# Minibinder recognition of an AraC effector-binding domain

The target was an AraC effector-binding domain-containing protein from Lactobacillales, possibly represented here by a single domain.

Target sequence: MNIKIIPETKIIYRRRIGAYGMENKNLMEDFKRWLKNNELLNNESIILAIPRDNPQTTNPENCRYDVALIVDSLDTIQQLDIKKGVLKSSKYAIFSVIHTEQAIIQAMQNMLPEIESKGYSFDTQHPMIERYAVKMVENNLCEICIPIL

Starting binder: NFLAYLILILLMMIMAFSDDDDDDDDDDKRFERYIAKAQELMKLNRENGLSDSEIIEEFKKIFFS

Folding the sequences together gives this model.
């Protein structure tokens, strides 16, 4: 577990609204294809999945899910069929996890206890972020960023 | 309860960035069942106010039944 402030981050993204599920996988796959077709992916690229809404407190049909690419500048993005935005700065507990079912399931049991053992609590005003840096994914690693107070 | 939400998000993480070169229909069906069970767990928690231990026990049923 690594505690960091993630600064305000410029992104391009696509959004699905609806109950979280397999269609969110389709959104990510379509987004990755669009990025490749537009030559926007390289070894330094970082792709995000951002579930914006908690279906515990938001009607599942209204839950927003963003798939995003971090960019250095929004002005250099010439395509018109993509949303541009920023991810607000906040503090995160960052977990590097092997991208396998077993490792992710095992990590579920320990994330909250580890956060609490350091005196932090979950920040409900910011989203959880799944972070996929191309260099890490090449080593079968991914990150879950949990917003904390 | 935050734990039920965390479980759903982590299960989606299993799905979200896979390489599809070996498309095993059984894997997709398994993940669909996991997501459906996680959504049912979130509904139970909304309706009944489950404790963390109750959420963990229901989660284990998803993976160890």
């Amino acid at each position: 577990m690594n505690i960091k402030i993630i600064p305000e981050t410029k992104i391009i993204y696509r959004r699905r609204i609806g109950a979280y599920g397999m269609e969110n996988k389709n959104l990510m796959e379509d987004f990755k294809r669009w990025l490749k077709n537009n030559e926007l992916l390289n070894n330094e690229s970082i792709i995000l999945a951002i579930p914006r809404d908690n279906p515990q407190t938001t009607n599942p049909e209204n839950c927003r899910y963003d798939v995003a690419l971090i960019v250095d500048s929004l002005d250099t993005i010439q395509q018109l069929d993509i949303k541009k935005g920023v991810l607000k700065s906040s503090k995160y507990a960052i977990f590097s996890v092997i991208h396998t079912e077993q490792a992710i399931i095992q990590a579920m049991q320990n994330m909250l206890p580890e956060i609490e053992s350091k005196g932090y609590s979950f920040d409900t005003q910011h989203p959880m972020i799944e972070r996929y840096a191309v260099k890490m994914v090449e080593n079968n690693l991914c990150e879950i960023c949990i917003p904390i107070l | 309860n935050f734990l039920a939400y965390l479980i759903l998000i982590l299960l989606m993480m299993i799905m979200a960035f896979s390489d599809d070169d070996d498309d095993d229909d059984d894997d997709d069906k398994r993940f669909e069942r996991y997501i459906a069970k996680a959504q049912e767990l979130m509904k139970l928690n909304r309706e009944n106010g489950l404790s963390d231990s109750e959420i963990i026990e229901e989660f284990k049923k998803i993976f160890f039944s």

The site combined a hydrophobic helical face (Ile104, Met108, Met111, Leu112) with strands bearing Tyr65, Glu130 and Tyr132, and also included loop residues such as Gln56 and His99. The binder had 65 residues and three helices, the first making most of the contacts. All structures and outcomes were computed, and none was tested experimentally. Each variant was compared with its template, the best design up to that point.

## Y5F and M12Q

Y5F with M12Q left predicted affinity about the same. In binder helix 1, Phe5 kept the packing of Tyr5 but lacked its hydrogen bonds to the target backbone at Pro51 and Asp53. Gln12 traded packing against target Tyr20, Asn24 and Tyr65 for a hydrogen bond to the Gly21 backbone. Neither edit was kept.

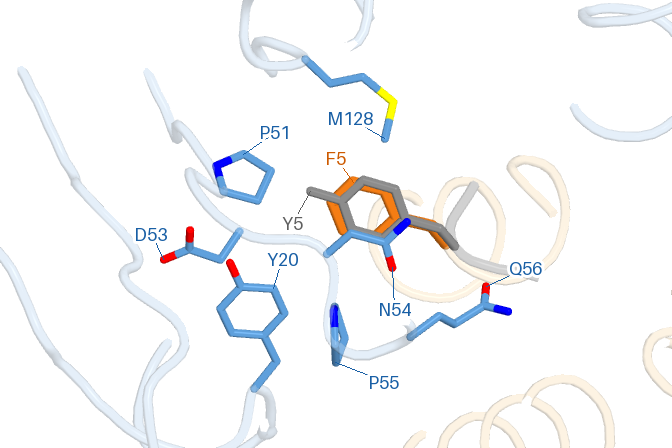
Y5F near target Pro51, Asp53 and Pro55, with the old side chain gray, the new one orange and target residues blue. In every panel, a dashed line is a polar contact in that particular model; some don't hold up in repeat predictions, and the text doesn't count them.

## R30P and N45G

Predicted affinity decreased with R30P and N45G, and the template stood. In binder helix 2, Arg30 had formed a salt bridge with target Glu101, while Asn45 had grazed Gln56. The variant could not be placed reliably, so its contacts were uncertain. Proline and glycine both tend to destabilize helices, which may explain the loss.

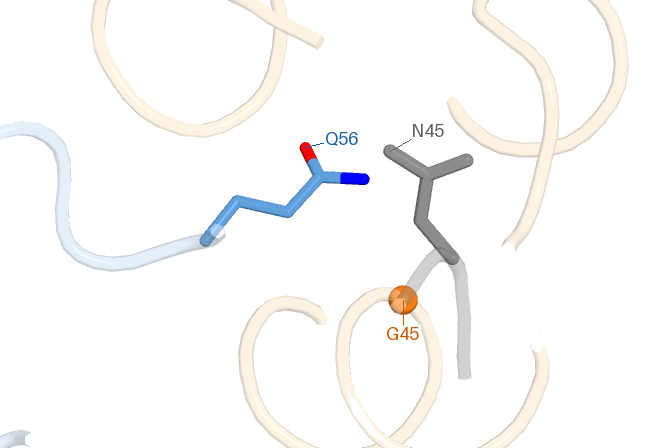
N45G with target Gln56.

## L3K and Q39L

L3K and Q39L were expected to have little effect on affinity and were set aside. Lys3 in binder helix 1 lay against target Leu112 as leucine had, presumably through its methylene groups. Leu39 in helix 2 gave up a hydrogen bond to the target's Tyr20 backbone.

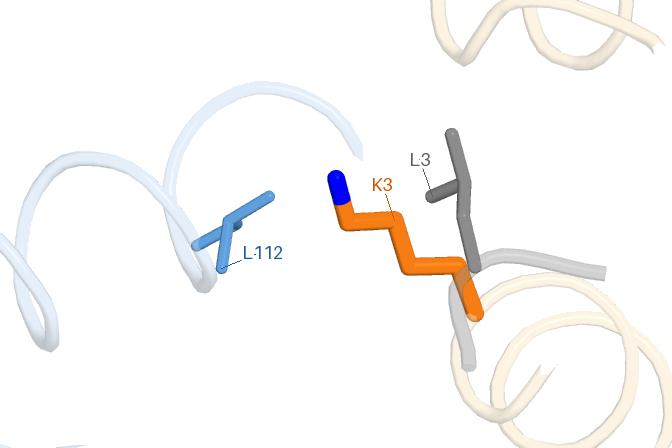
L3K beside target Leu112.

## I14L and R30E

With I14L and R30E, predicted affinity held steady, leaving the template in place. Leu14 in binder helix 1 still touched target Glu101 but no longer Ile104. The charge reversal at binder position 30 removed the salt bridge to Glu101, suggesting that this pairing was dispensable.

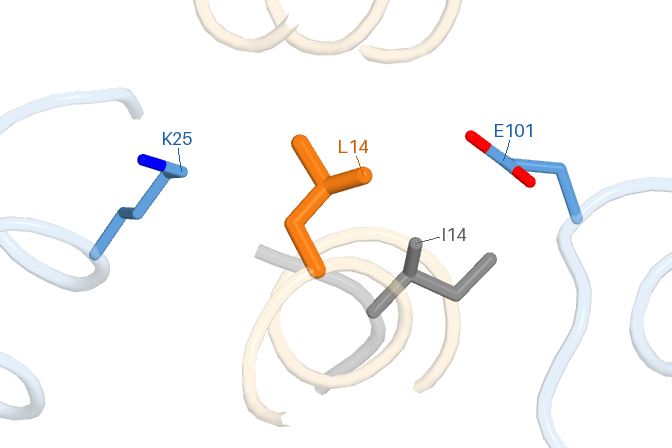
I14L near target Lys25 and Glu101, with the old binder overlaid on the new pose.

## F2I and M15Y

Combining F2I and M15Y made no clear difference to predicted affinity, and neither was retained. In binder helix 1, Phe2 had reached target Leu112, Phe122, Met128 and Ile146, whereas the smaller Ile2 met only Phe122. Binder Tyr15 lost contact with target Met22 but hydrogen-bonded to Glu101.

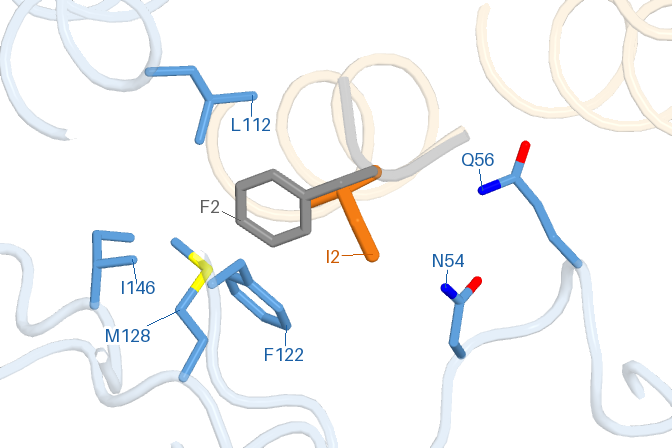
F2I among target Leu112, Phe122, Met128 and Ile146.

## Y34E and F63M

The variant carrying Y34E and F63M roughly matched the template in predicted affinity and did not replace it. In binder helix 2, Glu34 put a like charge near target Glu101, where tyrosine had made a hydrogen bond. Met63 in helix 3 stayed against target Ile105 and also reached Glu101, perhaps compensating.

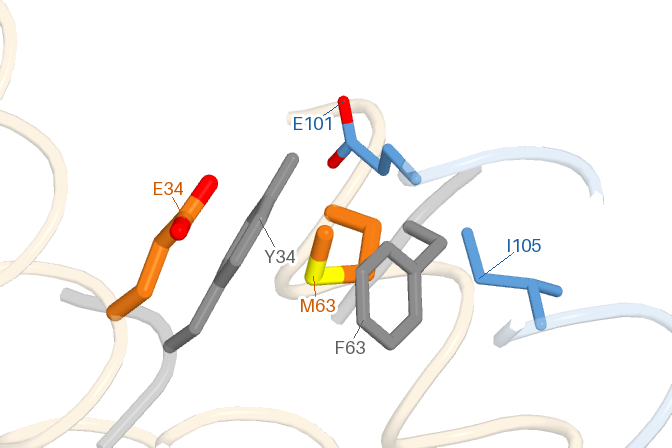
F63M and Y34E near target Glu101 and Ile105.

## L11M and F59L

Predicted affinity was essentially unchanged by L11M and F59L, which were dropped. Both binder positions, in helices 1 and 3 respectively, lost their packing against target Met108. Those particular contacts apparently contributed little.

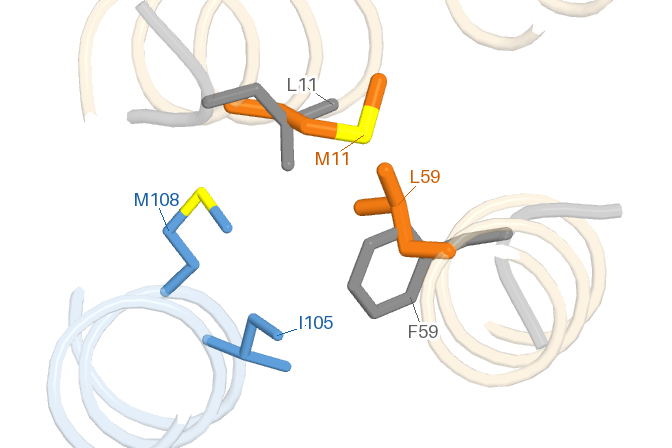
L11M and F59L with target Ile105 and Met108.

## M12E and M13Y

M12E with M13Y was neutral for predicted affinity and was not carried forward. In binder helix 1, Glu12 hydrogen-bonded to target Tyr65 but approached the negatively charged Glu130. Tyr13 bonded to the target backbone at Val97 and His99, while losing methionine's packing against Glu130, Glu143 and Ile144. Gains and losses may have cancelled.

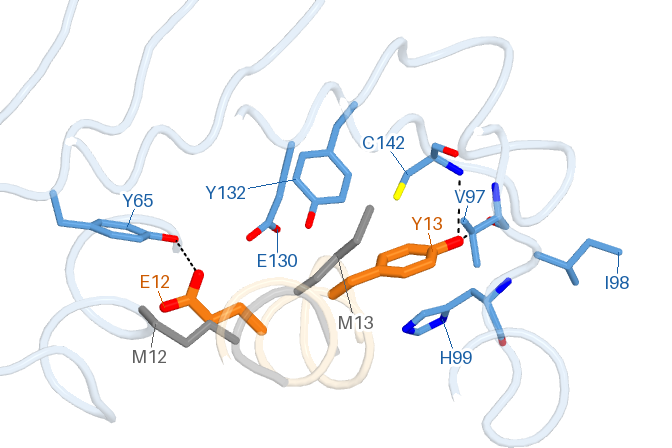
M13Y and M12E among target Tyr65, Val97, His99 and Glu130.

## I14Q and F17H

Little changed in predicted affinity after I14Q and F17H, so the template remained. Binder Gln14 kept only target Ile104 as a partner. Phe17, in the loop after helix 1, had nestled among target Met28, Lys32, Ile47, His99, Tyr132 and Val137, whereas His17 made no lasting contact. The contacts did not explain why this loss was tolerated.

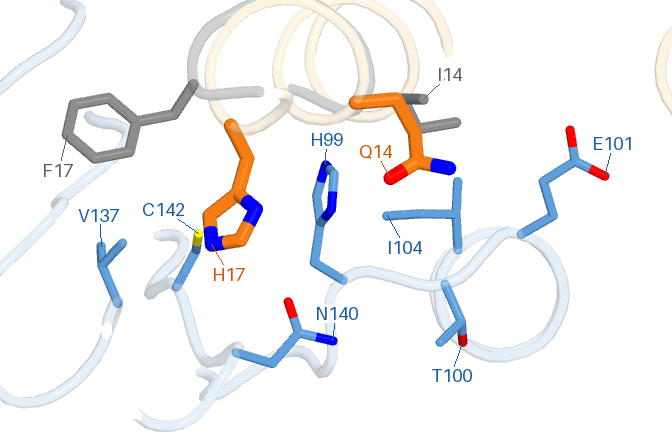
F17H and I14Q with target His99, Glu101, Ile104 and Val137.

## F17W and N45D

Predicted affinity increased with F17W and N45D, and this variant became the template. Binder Trp17 occupied the same largely hydrophobic pocket as phenylalanine, and its backbone hydrogen-bonded to target His99. Binder Asp45 turned a glancing contact with target Gln56 into a hydrogen bond. The larger ring, the carboxylate acceptor or both could have been responsible.

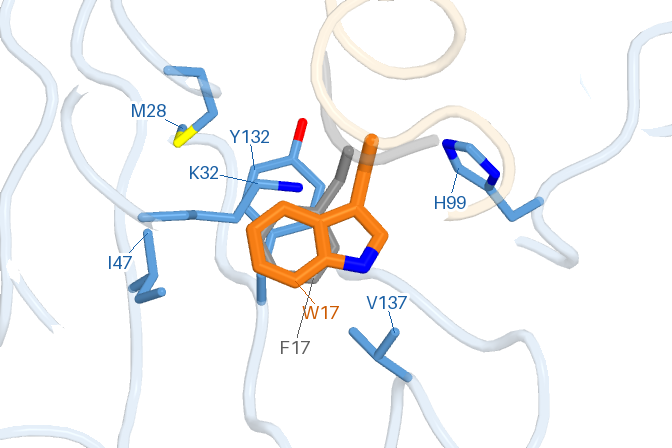
F17W among target Met28, Lys32, Ile47, His99, Tyr132 and Val137.

## L10G and I14M

L10G and I14M together were expected to reduce affinity and were discarded. Leu10 in binder helix 1 had rested against target Ile104, Met111 and Ile144, but glycine only skimmed Ile104 and Met108. Because binder Met14 kept isoleucine's partners, the likelier cause was Gly10, which could leave a cavity and loosen the helix.

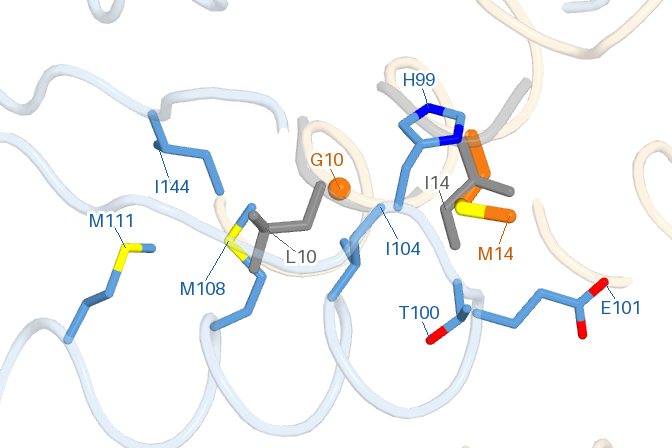
I14M and L10G near target Glu101, Ile104, Met111 and Ile144.

## I9R and A16M

I9R with A16M decreased predicted affinity, and neither edit was kept. In binder helix 1, Arg9 retained packing against target Pro51 and Met128, adding a hydrogen bond to the Met128 backbone and a salt bridge with Glu130. Met16 pressed against target Asn24, Lys25, Met28 and Tyr132, where alanine had made scant contact. These added contacts did not account for the decrease, though charge burial or crowding might have.

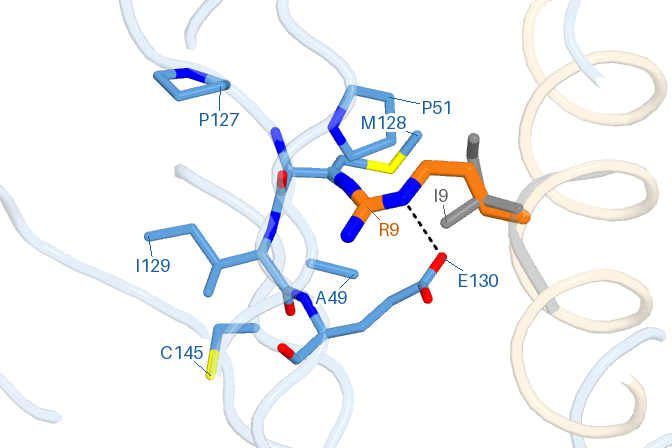
I9R near target Pro51, Met128 and Glu130.

## I14L and D52R

The pair I14L and D52R was expected to enhance affinity, and both entered the template. Binder Leu14 extended its packing to target His99 and Thr100, and its backbone hydrogen-bonded to His99. In helix 3, where Asp52 had lacked a stable partner, Arg52 lay against target Leu112 and formed a salt bridge with Glu116. Since I14L had brought no gain alongside R30E, the complementary charge was the likelier contributor, although neither edit was tested alone.

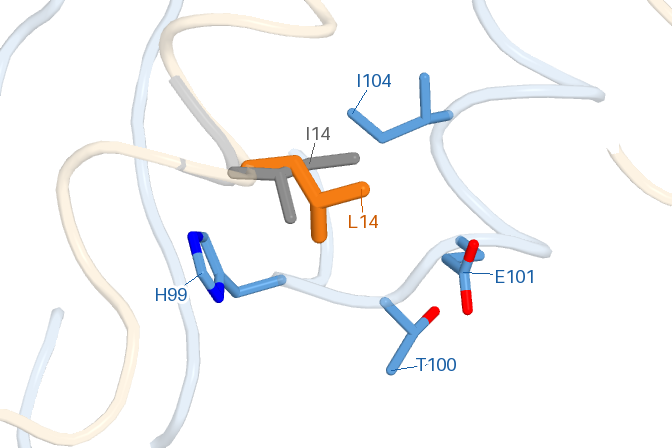
I14L beside target His99, Thr100, Glu101 and Ile104.

## M13Y and S18R

A decrease in predicted affinity followed M13Y and S18R, leaving the template as it was. Binder Tyr13 bonded to the target backbone at Val97 and Cys142 but lost the backbone hydrogen bond to His99. Arg18, in the binder loop, merely brushed His99. Binder Leu6, Leu10 and Leu11 also lost contacts with the target's hydrophobic face, so the bulky ring may have shifted helix 1. However, M13Y had been tolerated with M12E, so the cost could have depended on Arg18 or the newer template.

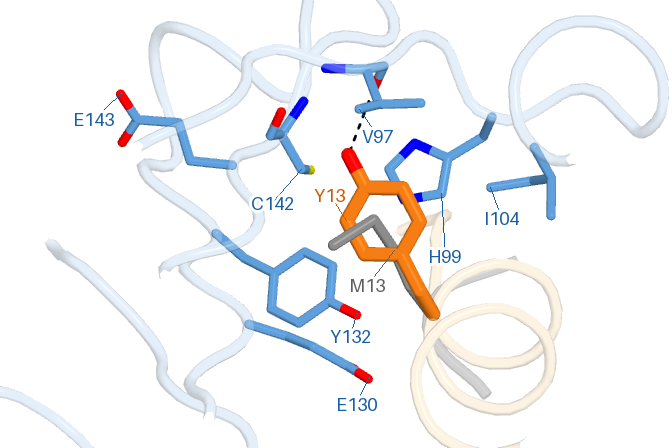
M13Y among target Val97, His99, Glu130, Tyr132 and Cys142.

## I56Y and K60E

I56Y and K60E produced no appreciable shift in predicted affinity and were not adopted. In binder helix 3, Tyr56 stayed against target Gln109 and added a hydrogen bond to the Met108 backbone. Binder Glu60 lost lysine's hydrogen bond to Gln109, possibly offsetting that addition.

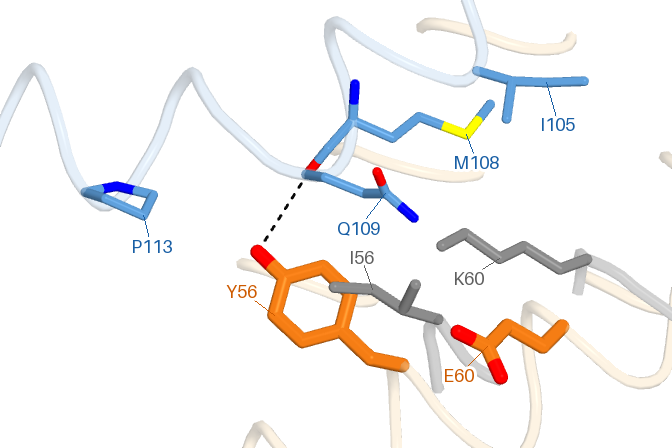
I56Y and K60E near target Met108 and Gln109.

## F2I and A16V

With F2I and A16V, predicted affinity increased, and both edits were kept. Binder Phe2 had touched only target Phe122 in this template, and Ile2 reached Leu112 as well. Val16 packed against target Asn24, Lys25 and Met28, whereas alanine had only grazed Met28. F2I had been neutral alongside M15Y, which pointed tentatively to valine filling a small gap.

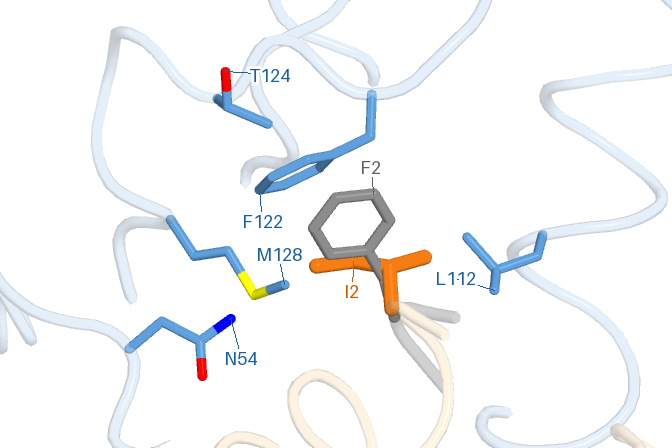
F2I near target Leu112, Phe122 and Met128.

## The resulting design

This last variant was the best overall. It carried F2I, I14L, A16V, F17W, N45D and D52R, and its predicted affinity was far above that of the starting binder, with a confidently modelled interface.

Final sequence: NILAYLILILLMMLMVWSDDDDDDDDDDKRFERYIAKAQELMKLDRENGLSRSEIIEEFKKIFFS

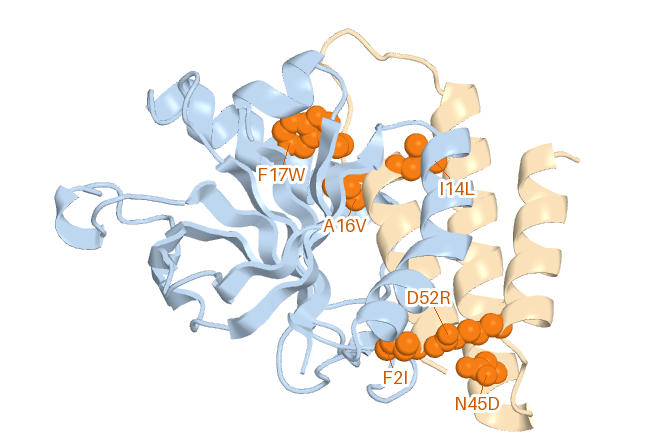
The final complex, with the target pale blue, the binder pale orange and side chains that differ from the start as orange spheres.

## What the target wanted from a binder

The predictions favored a hydrophobic first helix, with binder Leu6 and Leu10 against the target's helical face, Ile9 against Pro51 and Met128, and a flexible Met13 against the strands around Tyr132. The favored edits, each made as part of a pair, placed branched aliphatic side chains at binder positions 2, 14 and 16 and a large aromatic ring at 17. On the other helices they supplied polar partners: Asp45 for target Gln56 and Arg52 for target Glu116.

Binder positions 3, 5, 11, 12 and 15 tolerated the substitutions tried. The predictions disfavored variants that put glycine or proline into a helix, as well as the bulky, arginine-containing pairs I9R with A16M and M13Y with S18R. Extra hydrogen bonds or salt bridges alone were an unreliable guide to predicted affinity.